Scientist: The target is the YiiD C-terminal domain-containing protein from Algiphilus.

Target sequence: MLVTPDDATRLLHAQVPLLAHAEVAVSHVDADRVVARAPLSVNGNHHGSAFGGSLSLLGIVTGWLLAYAGQATATPSRNIVVADSHSRYLRPLHADLVAEARWDPDQAAAYRATLAKGERAAVRLRVTVAGDGGTALEQDNRFVTVPA

Starting nanobody, numbered sequentially like the target: EVQLVESGGGLVQAGDSLRLSCTASGRPVVALQVAWFRQAPGKEREFVSVIIPFFGSTDYADSVRGRFSISADSAKNTVYLQMNSLKPEDTAVYYCAVSSQFNLAEARLPGEYSHWGQGTQVTVSS

All structures and binding effects here are inferred by computation rather than observed.

What happens with P28R+V30I+G56R+A105V in the binder?

Colleague: In CDR1, P28 rests on target A14, and V30 on target D7 and L11. G56 in CDR2 and A105 in CDR3 only graze target M1 and T75, respectively. The variant comes out far behind in the prediction. It has no reliable placement on the target, and no single substitution can be blamed.

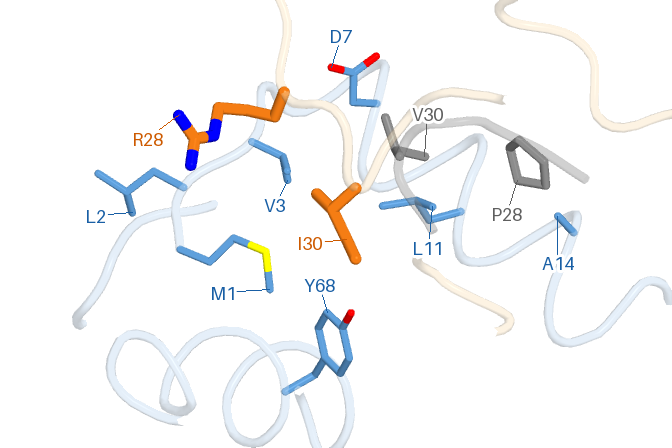
V30I and P28R near target D7, L11 and A14, with old side chains gray, new ones orange and target residues blue. These views use one predicted model apiece and draw its polar contacts as dashes; some don't hold up in repeat predictions, and the text doesn't count them.

Scientist: What about F55N, in CDR2?

Colleague: F55 lies against target L2, A69 and A72. Predicted binding is weaker. Asparagine touches A72 and hydrogen-bonds to its backbone, and binder F102 gains target Y68, but the L2 and A69 contacts go. The polar bond probably cannot repay the lost nonpolar coverage.

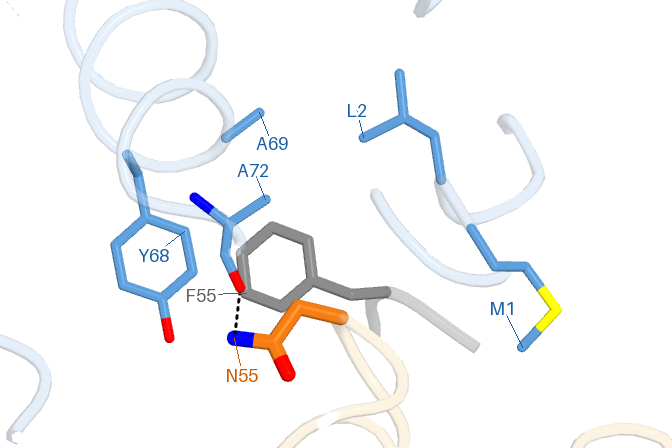
F55N near target L2, A69 and A72.

Scientist: And V30I+F54Y+F102N+A105V?

Colleague: Besides V30 and A105, this changes F54, which nestles among target V3, L11, L65, Y68 and A69 and pairs its backbone with V3. F102, in CDR3, touches and hydrogen-bonds to target S77. The predicted loss is large, with no dependable pose. Tyrosine's hydroxyl may suit that greasy pocket poorly, though the other substitutions could contribute.

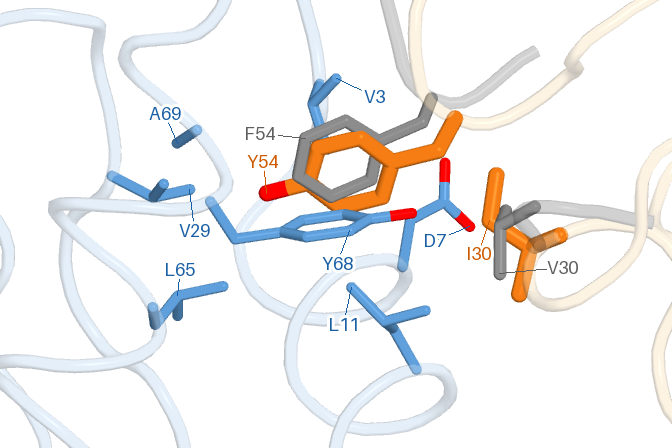
F54Y and V30I near target V3, D7, L11, L65 and Y68.

Scientist: How does F54Y+F55L+G56D+Q101S fare?

Colleague: It replaces both CDR2 rings, at the pocket and the adjoining alanines, plus G56 near target M1 and Q101, which touches target P76. It is predicted to be very damaging. The binding mode is unresolved, so the individual effects cannot be separated.

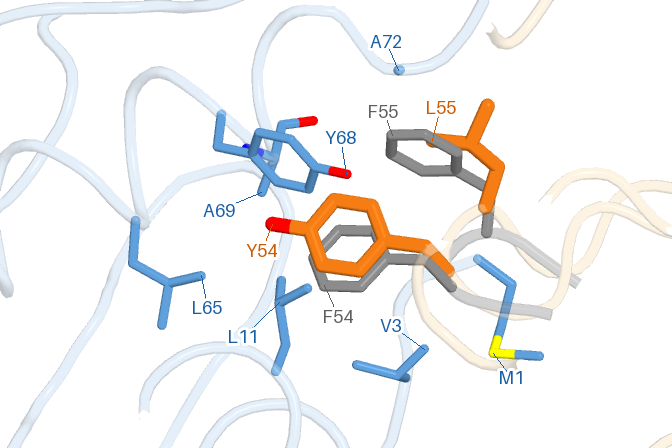
F54Y and F55L, laid onto the parent's pose, near target L11, L65, Y68 and A72.

Scientist: What does F54V do alone?

Colleague: It swaps the ring in the V3, L11, L65, Y68 and A69 pocket for a small, branched side chain. Predicted binding is much weaker, and no clear pose emerges. Being hydrophobic seems insufficient; valine probably leaves too much space empty.

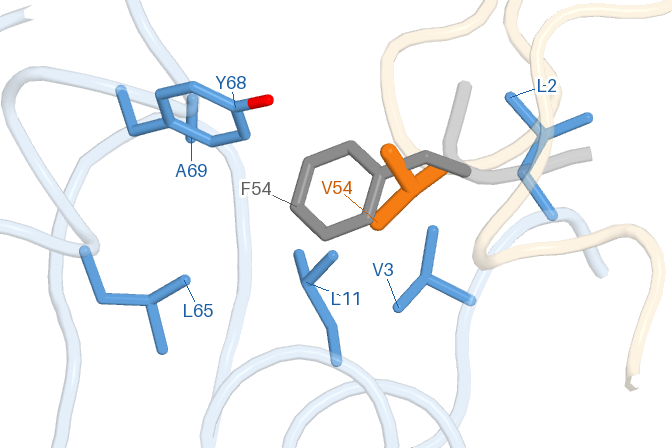
F54V near target V3, L11, L65, Y68 and A69.

Scientist: And F54P+F102W?

Colleague: F54 makes a backbone bond with target V3 as well as filling the pocket, and F102 bonds to target S77. This variant falls far behind in the prediction, without a trustworthy placement. Proline lacks both an aromatic ring and a backbone NH, which could explain it. Tryptophan's own effect is unknown here.

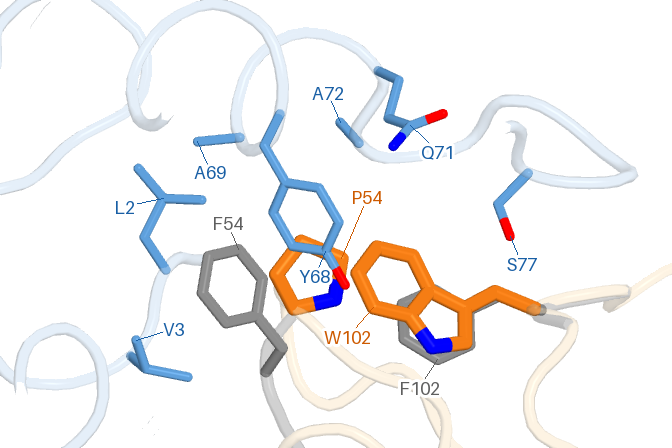
F102W and F54P, laid onto the parent's pose, near target V3, Y68, A69 and S77.

Scientist: What about P53Y?

Colleague: P53, in CDR2, has no consistent target contact. The substitution is a predicted gain and joins the parent sequence. Tyrosine only brushes target L2, V3 and D7. Binder F55 gains target Y68 and P76, while F102 loses its hold on target S77 and binder R27 nears the like-charged target R78. Those mixed contacts don't explain the gain well; removing proline may let the loop settle differently.

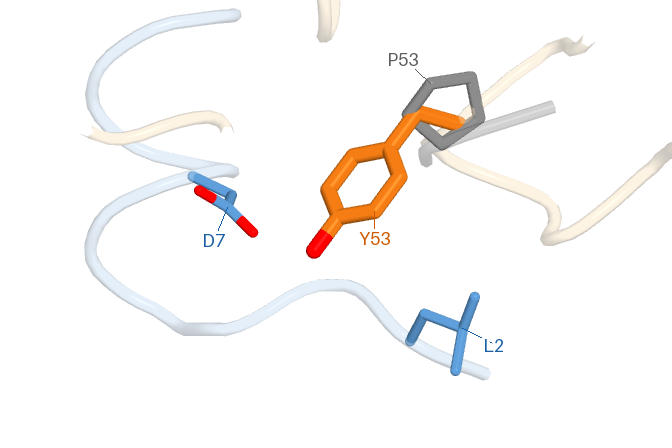
P53Y near target L2 and D7.

Scientist: How does F55V compare with that parent?

Colleague: F55 now covers target Y68, A69 and P76. The variant comes out behind in the prediction. Valine reaches only A72. Binder F102 recovers its S77 bonds, but it and binder S100 lose target R78. A short side chain apparently cannot span the ring's patch.

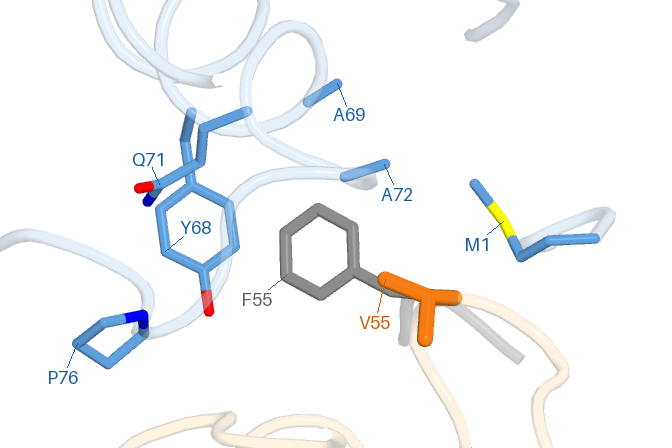
F55V near target Y68, A69, A72 and P76.

Scientist: And F54N+F102L?

Colleague: In this parent, F54 contacts target M1, V3, L11, Y68 and A69, and F102 leans on target P76 and R78. A large predicted loss follows, and the pose is uncertain. A small polar amide in a nonpolar pocket is a plausible cause, though leucine is not cleared.

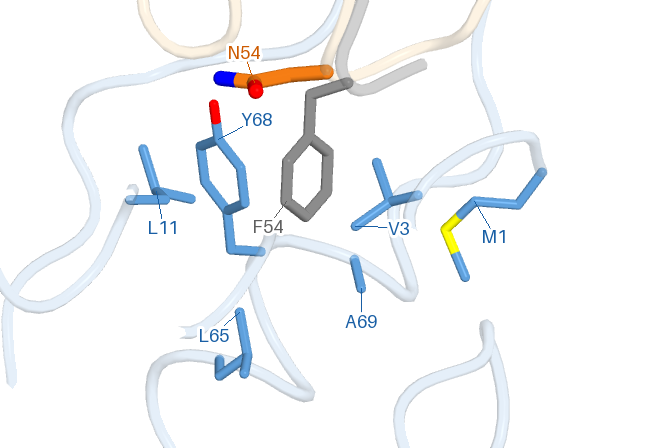
F54N, laid onto the parent's pose, near target V3, L11, Y68 and A69.

Scientist: What comes of Y53S+S57H+F102Y+L104N?

Colleague: Y53 skims target L2, V3 and D7, and S57 in CDR2 has no regular partner. F102 lies on target P76 and R78, while L104 in CDR3 grazes target A74. Together they are predicted to be damaging. Y102 hydrogen-bonds to target Y68, but S53, H57 and N104 make no lasting contact, and binder V30 loses target D7. Giving up bulk at 53 and 104 may outweigh the new bond.

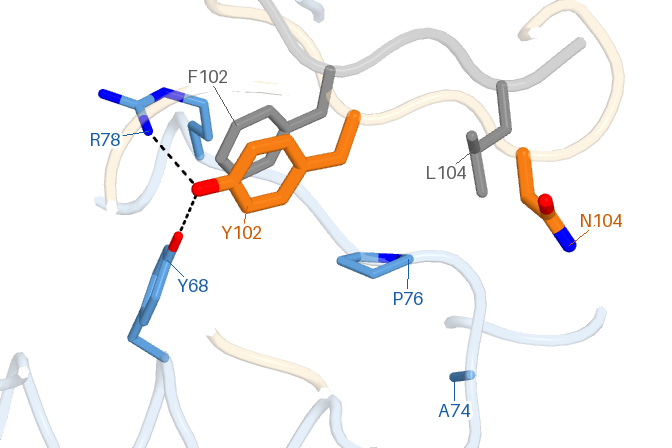
F102Y and L104N near target Y68, A74, P76 and R78.

Scientist: And F55L+S100P?

Colleague: F55 spans target Y68, A69 and P76, and S100 in CDR3 makes a backbone hydrogen bond to target R78. Predicted binding weakens. Leucine, like valine, reaches only A72, while proline has no stable contact and binder F102 also loses R78. Either substitution could be responsible.

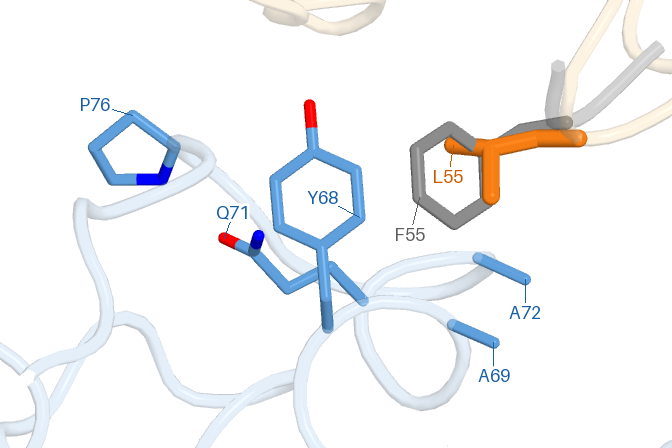
F55L near target Y68, A69, A72 and P76.

Scientist: What does F54M do?

Colleague: It puts a flexible chain where the ring meets target M1, V3, L11, Y68 and A69. The predicted loss is large. Methionine keeps V3, L11 and Y68 but misses M1 and A69, and binder F55 loses target Y68 and P76. Although F102 regains its S77 bonds, the pocket seems to need a broad, rigid ring, which may also position the neighboring side chain.

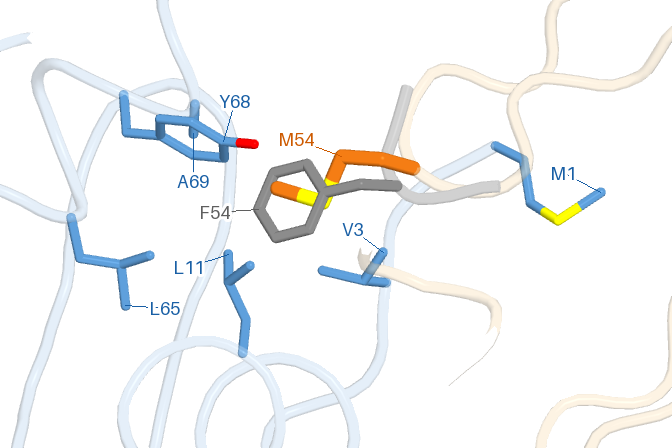
F54M near target M1, V3, L11, Y68 and A69.

Scientist: How about F55M+G56S+Q101L+L104F?

Colleague: F55 covers its Y68, A69 and P76 patch, G56 has no steady partner, and Q101 and L104 lightly touch target R78 and A74, respectively. The variant comes out behind in the prediction. The binder shifts: M55 meets target A72, S56 bonds to the target M1 backbone, L101 reaches target A148 and F104 target T75. Binder F54 loses A69 and S100 its R78 bond, so the new contacts may come at the expense of better ones.

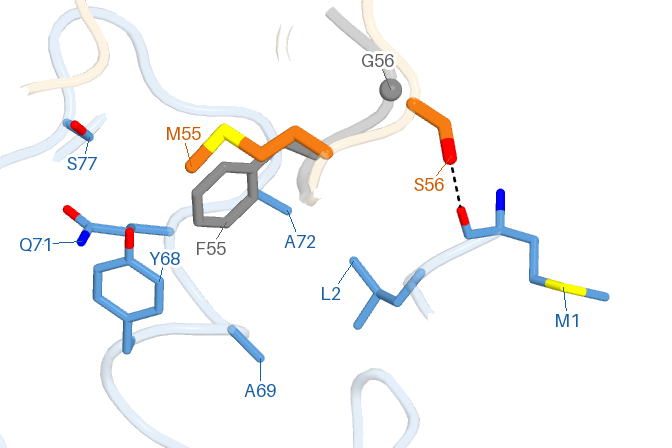
F55M and G56S near target M1, Y68, A69 and A72.

Scientist: And F54L by itself?

Colleague: The outgoing ring again sits among target M1, V3, L11, Y68 and A69. Predicted binding is far weaker, with no credible pose. Taken with valine and methionine, leucine suggests that the pocket selects for shape as well as hydrophobicity.

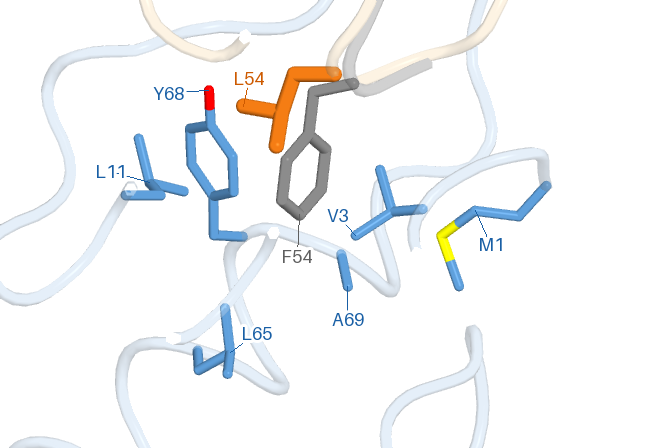
F54L, laid onto the parent's pose, near target V3, L11, L65 and Y68.

Scientist: What about F54Q+S57L+S100G+L104V?

Colleague: F54 fills the pocket, S57 is unengaged, S100 bonds to target R78 and L104 brushes target A74. The combination is predicted to be severely damaging and yields no settled placement. Losing the ring could suffice, judging by the single substitutions, but its share is not isolated.

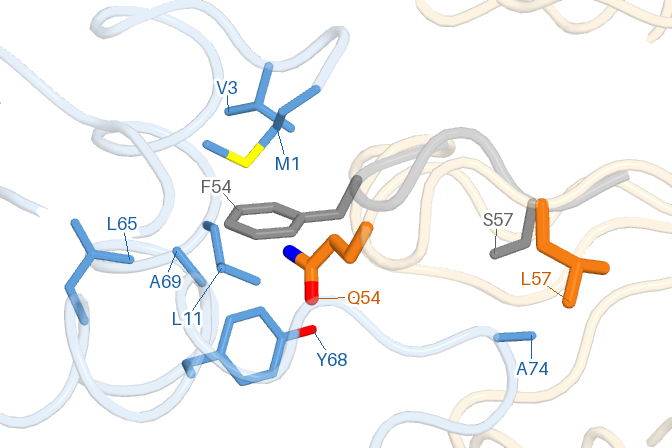
F54Q and S57L, laid onto the parent's pose, near target L11, Y68, A69 and A74.

Scientist: And P28S+G56I+S57D+R108Y?

Colleague: P28 rests against target R10 and A14, while G56, S57 and CDR3's R108 have no persistent contacts. This variant comes out ahead in the prediction and becomes the parent sequence. I56 lies against target L2 and V3, and D57 touches and hydrogen-bonds to target T73. S28 only grazes its partners, and Y108 has none.

Binder I52 also gains T73, and Y53 settles against V3 and D7, though F55 loses P76 and S100 its R78 bond. Binder R27 no longer sits near R78. A broader CDR2 footprint and less charge repulsion are plausible reasons, but no one substitution can take the credit.

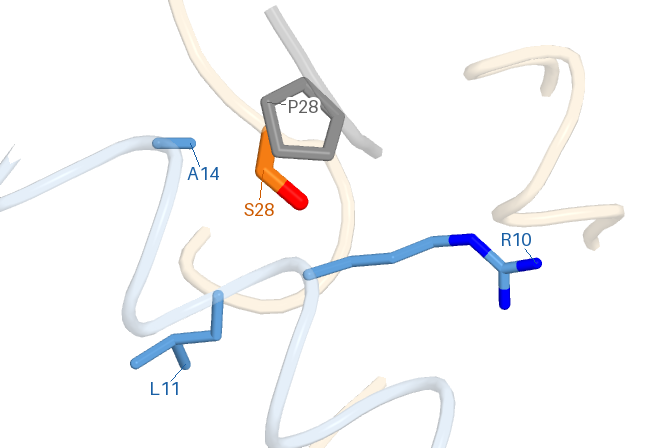
P28S near target R10, L11 and A14.

Scientist: What happens with Y53F+F102W?

Colleague: Y53 touches target V3 and D7, hydrogen-bonding to D7. F102 now lies against target Y68, Q71, T73 and S77, with backbone bonds to S77. The pair is predicted to be advantageous and is carried forward. F53 keeps only V3, and binder F55 loses Y68. W102 retains the old ring's contacts and adds hydrogen bonds to the target backbone at A72 and T75.

Tryptophan offers a larger surface and a ring NH, which may explain the gain, although the two substitutions are not separated. Its earlier appearance in a large predicted loss probably reflects the accompanying F54P.

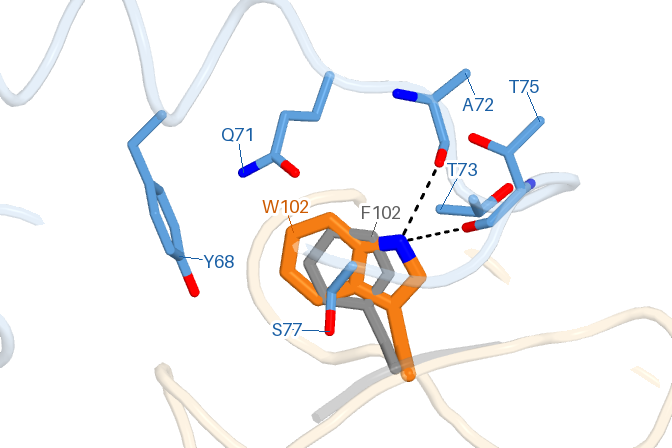
F102W near target Y68, Q71, A72, T73, T75 and S77.

Scientist: Which design is best overall?

Colleague: That last one, carrying P28S+P53F+G56I+S57D+F102W+R108Y relative to the start. Its predicted binding is much stronger than the starting nanobody's, and its interface is modelled with confidence.

Final sequence: EVQLVESGGGLVQAGDSLRLSCTASGRSVVALQVAWFRQAPGKEREFVSVIIFFFIDTDYADSVRGRFSISADSAKNTVYLQMNSLKPEDTAVYYCAVSSQWNLAEAYLPGEYSHWGQGTQVTVSS

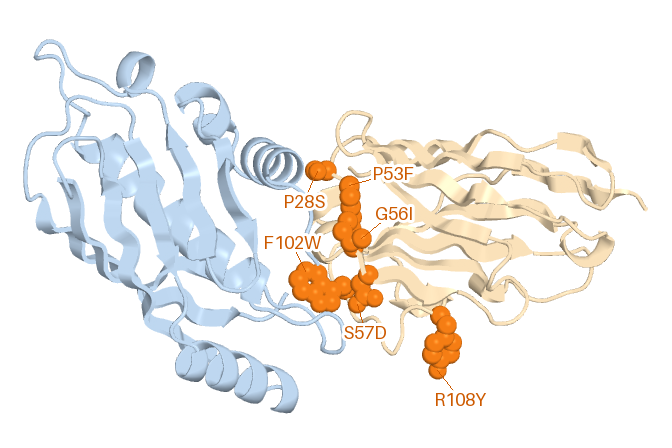
The final complex, with the target pale blue, the binder pale orange and side chains that differ from the start as orange spheres.

Scientist: So what does this target want from a binder?

Colleague: Above all, the predictions favor phenylalanine at binder position 54, filling the pocket of target L2, V3, L11, L65, Y68 and A69 and pairing its backbone with V3. They favor another phenylalanine at 55, against target L2, A69, Q71 and T73. Around these, the best design has an aromatic ring at 53 and a branched hydrophobic side chain at 56, both meeting target V3, with aspartate at 57 bonding to target T73.

In CDR3, they favor a large aromatic at 102, with tryptophan combining contact at target Y68 and hydrogen bonds along the loop from A72 to S77. Binder Q101, N103 and L104 also hold that loop, while V30 covers target V3, D7 and L11, and framework S74 bonds to target D7 and R10. Support for 56, 57 and 102 comes only from combined substitutions.

The main thing to avoid is replacing F54: every variant doing so shows a large predicted loss, even with another hydrophobic residue. Aliphatic or polar replacements at 55 are also disfavored, and a new hydrogen bond is not expected to make up for losing either ring.